# Designing a nanobody against YbeY

The target is the endoribonuclease YbeY from Actinomycetota.

Target sequence: MFVADEQSEVDIPVDHYGALSRYVLETEGVTGDVEFALLFVDEPVMADLNQTHMGKSGPTDVLAFPIDDDLGQVGRSPDGGSRRPATRDPVAMPGPRLLGDVVVCPTVASSNAAGNKGSYPHHDGSTRAEIDLLVVHGILHVLGHDHAEPGEEAIMKAAERRLLDGFAQRSGGDSR

Starting nanobody, numbered sequentially along the chain: EVQLVESGGGLVQAGGSLRLSCVASGISISGGYFAWYRQPPGNERDWVATIGVYWKKYADSVKGRFTVSRDNAKNTLYLQMNSLEPEDTATYYCWDYKARIWGQGTLVTVSS

Predicted complex (target, then binder):
Amino acid sequence: MFVADEQSEVDIPVDHYGALSRYVLETEGVTGDVEFALLFVDEPVMADLNQTHMGKSGPTDVLAFPIDDDLGQVGRSPDGGSRRPATRDPVAMPGPRLLGDVVVCPTVASSNAAGNKGSYPHHDGSTRAEIDLLVVHGILHVLGHDHAEPGEEAIMKAAERRLLDGFAQRSGGDSR
Amino acid sequence: EVQLVESGGGLVQAGGSLRLSCVASGISISGGYFAWYRQPPGNERDWVATIGVYWKKYADSVKGRFTVSRDNAKNTLYLQMNSLEPEDTATYYCWDYKARIWGQGTLVTVSS
């Protein structure tokens, strides 16, 4: 797993986001030697990525670039529904197996944070709470979650809340 | 219909340099994830380098000597190989992570 902070506008605790990302991947049943990249970029870099890869002008708060779409189609239900791993090469190639990348623009996240207060139970309107949500959201997209349909959106939102609550219990508290 | 074609292999003296090309057709490389692998004679395929959307990674054995890059206008990936050693002798392949396809390979022979 690779976490890089390529901007200076917002203080980013990279160790926190490394731990959050690892927690999400492990909790969602991602095992073995897989690689995932989380990047924090400034608005000009995000605007360039958004234009190049999405055909949209201006920066956005998060972009996700999944590599292995089979993982997302099969992988998970947040509520313990039936699941099976995506069928893919059973034989591992040497070198990294990449899940994908998540790119976050902390400046845009900061602008949106107050308006997103309460998006999960302990989202206090802070930039940290908003970036936590965007990182989890981006990872779920890399794992193949989608929110184009109402049922998918509800499943994805439930997974986000479960993961954010579970992480807060492990990292921010004692026995909970 | 997605196809990768490697070229630029050949015979080179130790300490020399060589640039490999991987031309993609049927897809654009600008948003893709690609790797170079190599297969030494009589051995299994080894990972060399990976190029993502925003980042690059290298095997420890080639770090500092090899550089992966892309030219979006030519729809081509490159592997620049400097300070070549006899153990770099292999058939070099490019790999598309999303399409899960290999190129045909190009042979590099490094003489001592």
């Amino acid at each position: 797993m690779f976490v890089a902070d390529e901007q200076s506008e917002v203080d980013i605790p990279v160790d926190h986001y490394g731990a959050l990302s690892r927690y999400v991947l492990e909790t969602e049943g991602v095992t073995g030697d897989v690689e995932f990249a989380l990047l924090f970029v400034d608005e000009p870099v995000m605007a360039d990525l958004n234009q190049t890869h999405m055909g949209k002008s201006g920066p956005t708060d998060v972009l996700a670039f999944p590599i292995d779409d089979d993982l997302g189609q099969v992988g998970r239900s947040p509520d313990g529904g039936s699941r099976r791993p995506a069928t893919r090469d059973p034989v591992a190639m040497p070198g990294p197996r990449l899940l994908g990348d998540v790119v976050v623009c902390p400046t845009v996240a900061s602008s949106n944070a107050a308006g997103n207060k309460g998006s999960y139970p302990h989202h206090d309107g802070s930039t940290r709470a908003e970036i936590d949500l965007l990182v989890v959201h981006g990872i779920l997209h890399v794992l193949g979650h989608d929110h184009a349909e109402p049922g998918e959106e509800a499943i994805m939102k439930a997974a986000e809340r479960r993961l954010l609550d579970g992480f807060a219990q492990r990292s921010g508290g004692d026995s909970r | 219909e997605v196809q990768l074609v490697e070229s630029g292999g050949g015979l080179v003296q130790a300490g020399g340099s060589l640039r490999l090309s991987c031309v993609a057709s049927g897809i654009s490389i600008s948003g893709g994830y690609f790797a170079w692998y190599r297969q030494p004679p009589g051995n299994e395929r080894d990972w060399v380098a990976t190029i993502g959307v925003y980042w690059k990674k290298y095997a420890d054995s080639v770090k500092g000597r090899f550089t992966v890059s892309r030219d979006n206008a030519k729809n081509t990936l490159y592997l620049q190989m400097n300070s070549l050693e006899p153990e770099d002798t292999a058939t070099y392949y490019c790999w598309d992570y999303k399409a899960r396809i290999w190129g045909q390979g190009t042979l590099v022979t490094v003489s001592s």

The structures here are computed, and every effect on binding is a model's prediction rather than a measurement.

## Around target F65 and L98

Round 1 tried Y33G+Y97M, and predicted binding was weaker. The nanobody's Y33, in CDR1, had rested against target F65, I67, L98 and D101, hydrogen bonding to D101 and to the F65 backbone. Its Y97, in CDR3, had also touched L98. The variant could not be placed reliably on the target. Losing two aromatic rings probably removed too much support, though their effects cannot be separated.

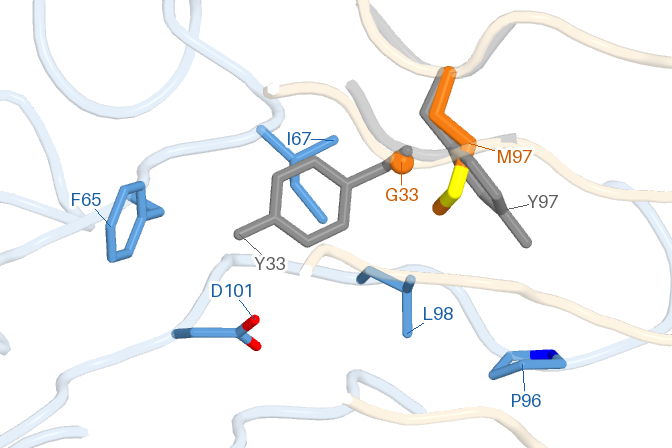
Y33G+Y97M laid onto the earlier pose near target F65, L98 and D101, with old side chains gray, new ones orange and target residues blue. These views use one predicted model apiece and draw its polar contacts as dashes; the text counts only contacts that most of the models share.

In round 2, S30D+G31L+R100K ranked higher and became the baseline. In CDR1, G31 had only grazed target H53, whereas leucine reached L49, a hydrophobic partner in the same helical region. The nanobody's D30 found no lasting contact, and K100 in CDR3 merely brushed target D68. The leucine offered the clearest explanation, but this round could not assign credit, and all three mutations were carried forward.

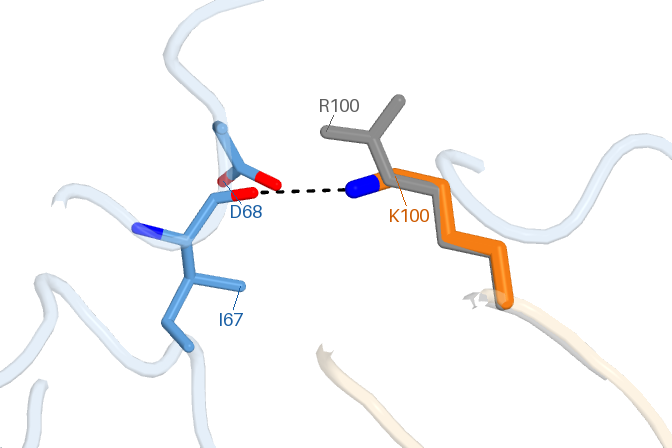
R100K near target I67 and D68, with the old binder laid onto the new pose.

V53I, in round 3, was predicted to be helpful and joined the baseline. The CDR2 valine had no stable contact in the preceding design, while isoleucine, one carbon larger, reached the ring of target F65. The pose shifted, bringing nanobody Y33 against F65 too, while Y37 lost target M93 and W55 lost target E35. Better hydrophobic cover for F65 plausibly outweighed those losses.

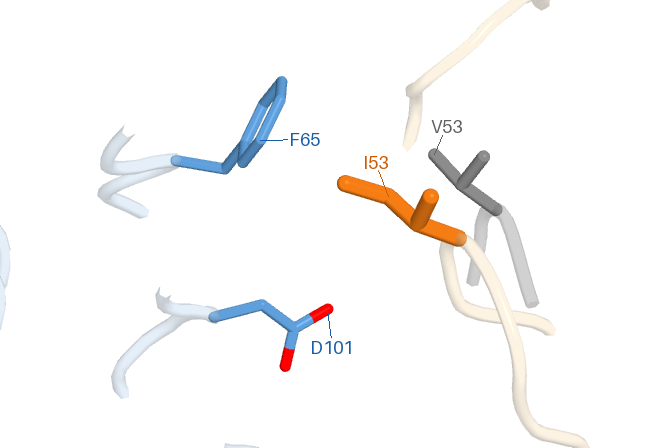
V53I beside target F65 and D101, with the old binder laid onto the new pose.

Round 4 made three CDR3 mutations, Y97I+A99S+K100R, and produced a much poorer predicted binder. Of the original residues, only Y97 had a firm contact, with target L98. A99 had none, and K100 just skimmed target I67. The model found no convincing arrangement for the variant, so losing the tyrosine was only a suspected cause.

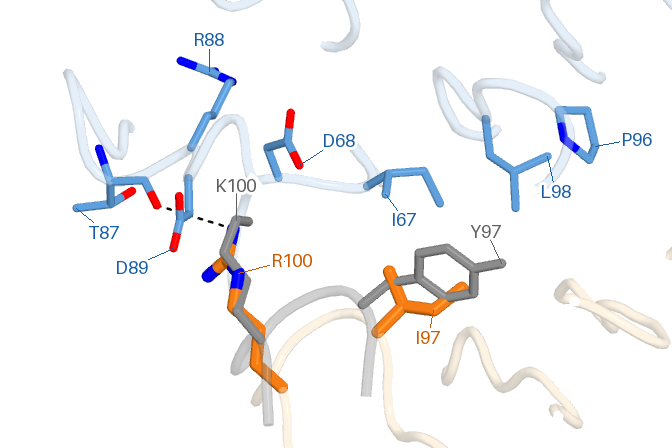
Y97I and K100R with target I67, D68, P96 and L98.

## Around target E35 and D101

With K57D in round 5, predicted binding was far weaker. The CDR2 lysine had formed a salt bridge with target E35, and aspartate put a negative charge beside that glutamate instead. The pose moved, and nanobody Y54 came away from target L39. Both charge repulsion and the lost packing may have hurt in this background.

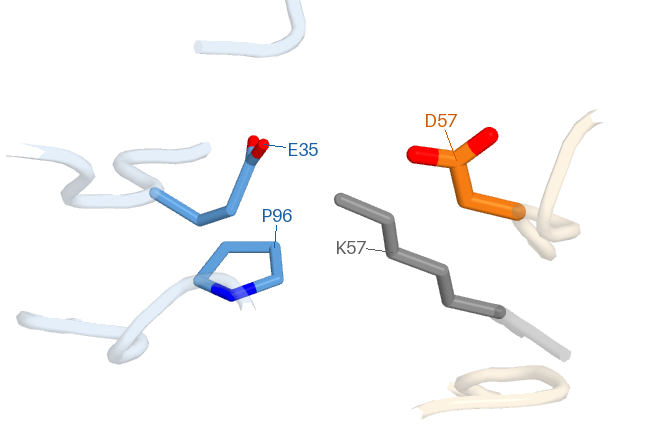
K57D next to target E35 and P96.

Round 6 tested K98R+A99G, which ranked lower. In CDR3, K98 had hydrogen bonded to the backbone of target P66. Arginine kept that bond, added another to the F65 backbone, lay against F65 and I67, and formed a salt bridge with D101. Nanobody position 99 stayed out of contact.

The pose also shifted. Although the nanobody picked up target M93, P96 and F2, its L31 left T52 and H53, and its Y33 left F65. The arginine's gains may have come at the expense of CDR1, or the glycine may have loosened CDR3.

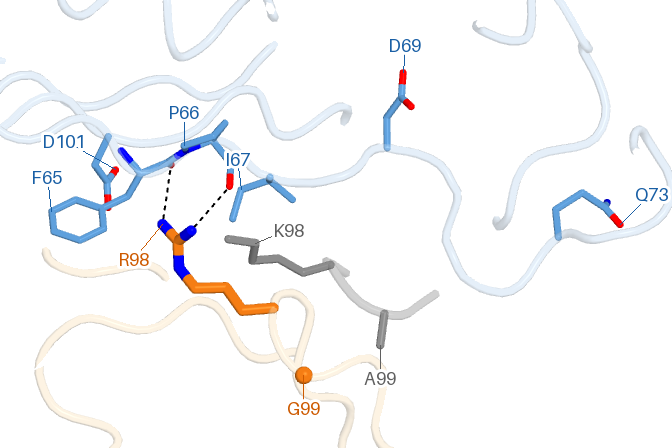
K98R+A99G with target F65, P66, I67 and D101.

W55H, the mutation in round 7, was predicted to be harmful. This CDR2 tryptophan had leaned on target L98 while hydrogen bonding to D101, a dual role that suits its broad ring and NH group. The smaller histidine did neither and touched target F2 instead. As the pose changed, nanobody Y37 regained target M93, but Y33 and I53 both lost F65, and Y54 lost L49. The tryptophan seemed to help hold its neighbors in place.

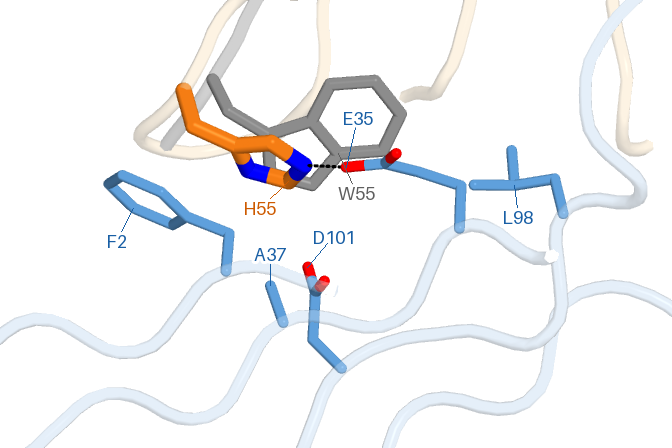
W55H among target F2, E35, L98 and D101.

Round 8 paired K57L+Y97L, and the result was predicted to bind worse. The nanobody's L57 gave up the salt bridge to target E35 for only glancing contact with P96 and L98. Its L97 sat against target I67 instead of L98. Nanobody Y33 also slipped off L98, although Y37 reached target M93. Either the missing charge pair or the thinner cover over L98 could have been responsible.

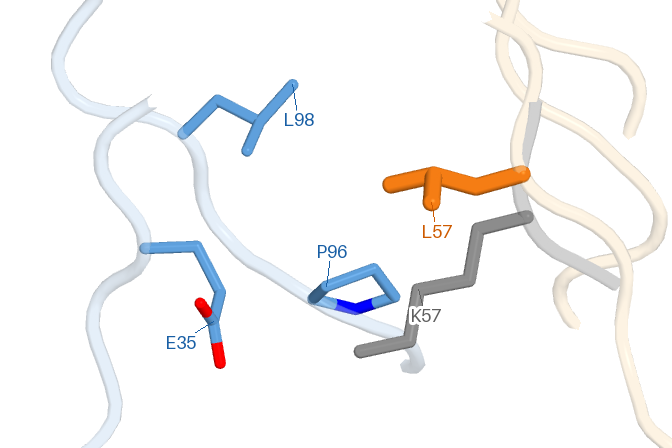
K57L near target E35, P96 and L98.

In round 9, K57N+K100R gave a poorer predicted binder. Asparagine, shorter than lysine and neutral, hardly reached target E35 and could not form the salt bridge. Nanobody position 100 traded a faint contact with target I67 for one with V91, and Y37 again picked up M93. The lost salt bridge was the likelier cause, though it was not tested alone here.

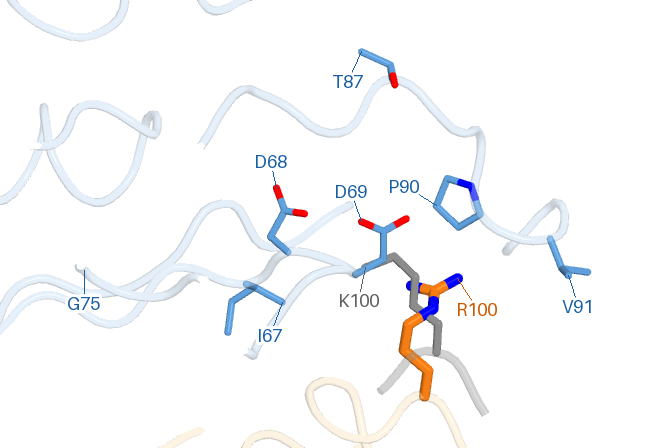
K100R near target I67, D68 and V91.

## CDR2 at the strands and CDR1 at the helical patch

Round 10 combined Y54F+K57D, and predicted binding was stronger. Both mutations entered the baseline. The nanobody's Y54 had touched target L39 and L49, and phenylalanine kept these while adding F65, D101 and V103. Without the hydroxyl, the ring could presumably settle further into this mostly hydrophobic patch. Nanobody Y37 gained target M93 and W55 gained E35, while Y33 lost F65.

The nanobody's D57 still faced the like charge of target E35. Because this variant differed from that of round 5 only by Y54F, the phenylalanine accounted for the turnaround. Y54F was never tried with K57 retained.

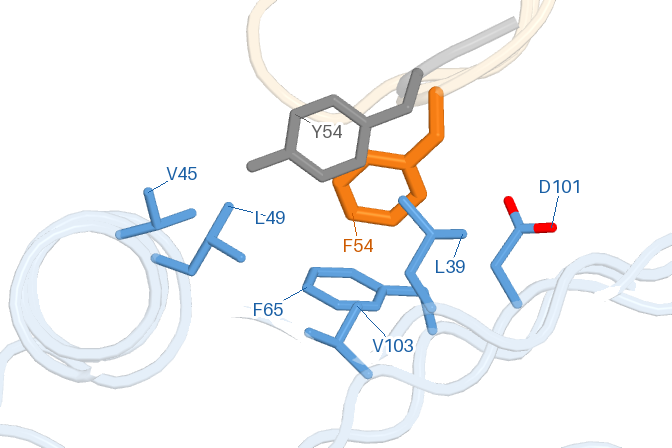
Y54F among target L39, L49, F65, D101 and V103.

L31G, in round 11, ranked far lower. By this stage the CDR1 leucine lay against target T52, H53 and F65, spanning the helical patch and a strand. Glycine, with no side chain, kept only a trace of contact with H53. This reversal isolated one of the round 2 mutations and showed that the leucine mattered greatly to the prediction.

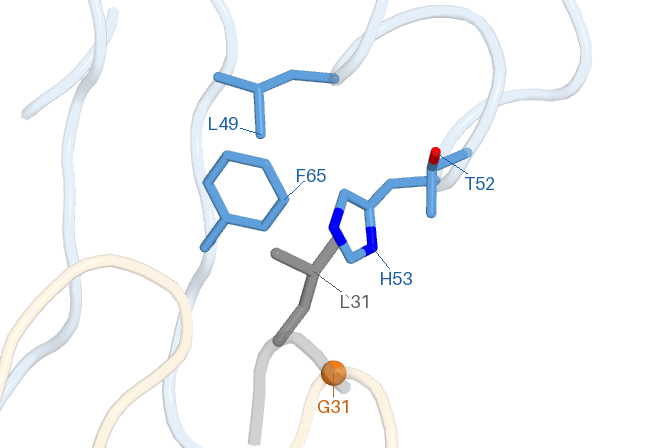
L31G beside target L49, T52, H53 and F65.

Round 12 tried F54L, which was predicted to bind worse. Of the phenylalanine's partners on the target, leucine held L39 and let go of L49, F65, D101 and V103. Nanobody Y33 recovered F65, but T50 lost target L98 and W55 lost E35. Hydrophobicity alone was apparently not enough, and the patch seemed to need the reach of a flat ring.

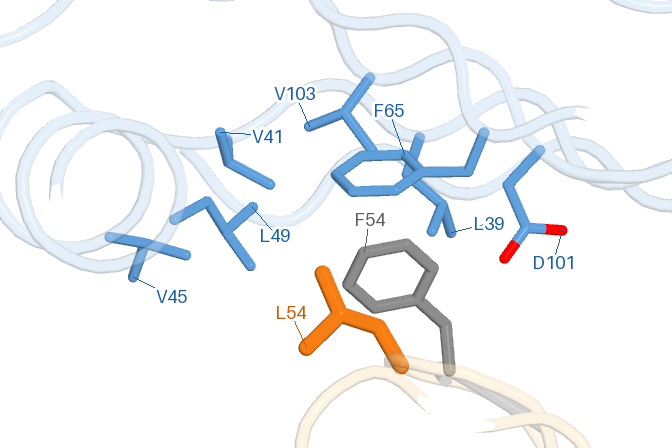
F54L with target L39, L49, F65 and V103.

D30T+Y97R made a much poorer predicted binder in round 13. Nanobody position 30 only brushed target T52 before and after, and R97 touched target L98 just as tyrosine had. The contacts therefore did not explain the drop. A flexible, charged side chain may be a poor substitute for a ring beside leucine, but that remained a guess.

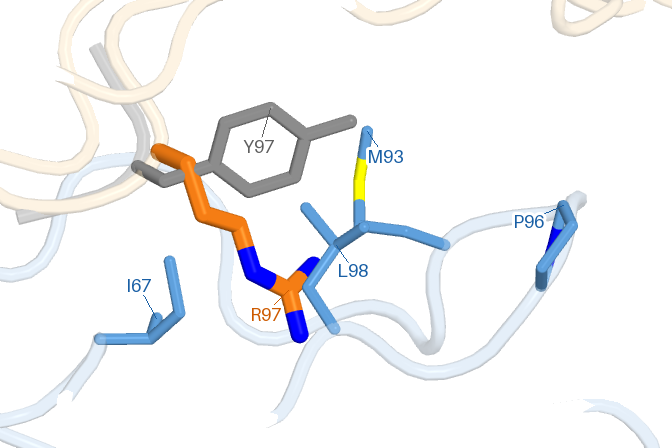
Y97R near target I67, M93, P96 and L98.

In round 14, D30E+L31R+F54L ranked lower. The nanobody's longer E30 made firmer contact with target T52, while R31 kept T52 and H53 but lost F65. Its L54 held only target L39 and L49. Elsewhere, nanobody Y33 gained F65, W55 gained A37 and D101, and T50 lost L98. F54L had already been predicted harmful alone, so the individual effects of the CDR1 mutations stayed unclear.

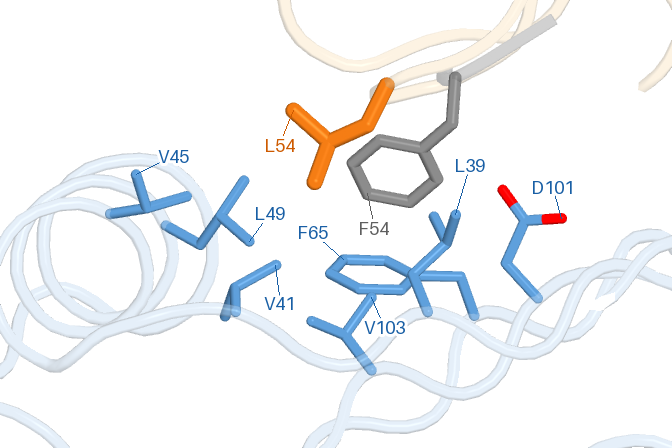
F54L shown with target L39, V45, L49 and F65.

Round 15 tested L31Y+K56T+K100R, and predicted binding was weaker. The nanobody's Y31 hydrogen bonded to target D48 and lay on L49 and T52, but left H53 and F65. Nanobody position 56 had no lasting contact either way, R100 only skimmed target D68, and K98 regained its bond to the target P66 backbone. The new polar contacts may not have compensated for the leucine's fit, although the other two mutations could have contributed.

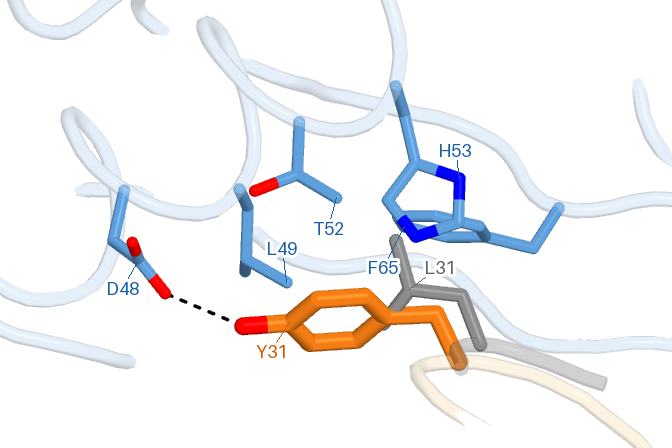
L31Y with target D48, L49, T52, H53 and F65.

## The whole interface

The best design came from round 10 and carried S30D+G31L+V53I+Y54F+K57D+R100K. It was a far better predicted binder than the starting nanobody, with moderate confidence in the modelled interface.

Final sequence: EVQLVESGGGLVQAGGSLRLSCVASGISIDLGYFAWYRQPPGNERDWVATIGIFWKDYADSVKGRFTVSRDNAKNTLYLQMNSLEPEDTATYYCWDYKAKIWGQGTLVTVSS

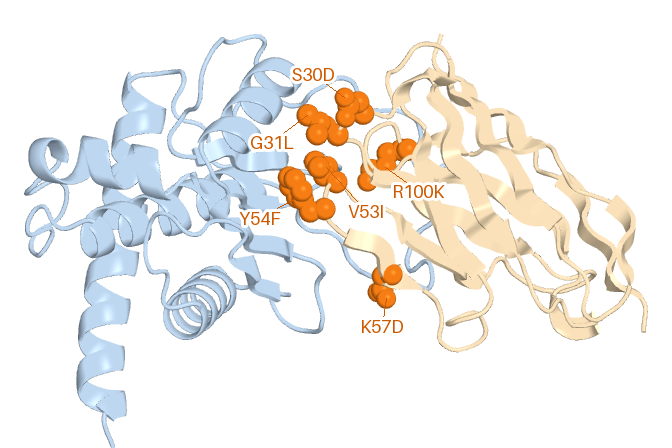
The final complex, with the target pale blue, the nanobody pale orange and side chains that differ from the start as orange spheres.

## What YbeY wants from a binder

The predictions favor close hydrophobic packing around target F65. The best-supported nanobody residues are leucine at 31, reaching across to target T52 and H53, isoleucine at 53, and phenylalanine at 54, covering the patch of target L39, L49 and V103. Glycine at 31, valine at 53, and tyrosine or leucine at 54 all ranked lower.

At target L98 and D101, the predictions favor large aromatics that can also donate a hydrogen bond, as nanobody W55 and Y33 do. Y97 also looks worth keeping on L98, since every variant replacing it ranked lower, though it and Y33 were only changed in combinations. The framework residues Y37, W47 and W102 cover the target loop from M93 to P96 and were never varied.

The predictions argue against shrinking these side chains or chasing polar contacts at the cost of packing. They also give no reason to copy the negative charge at nanobody position 57, opposite target E35. It was predicted to be very harmful alone and was carried forward only alongside F54, which makes F54 with K57 restored a natural design to test next.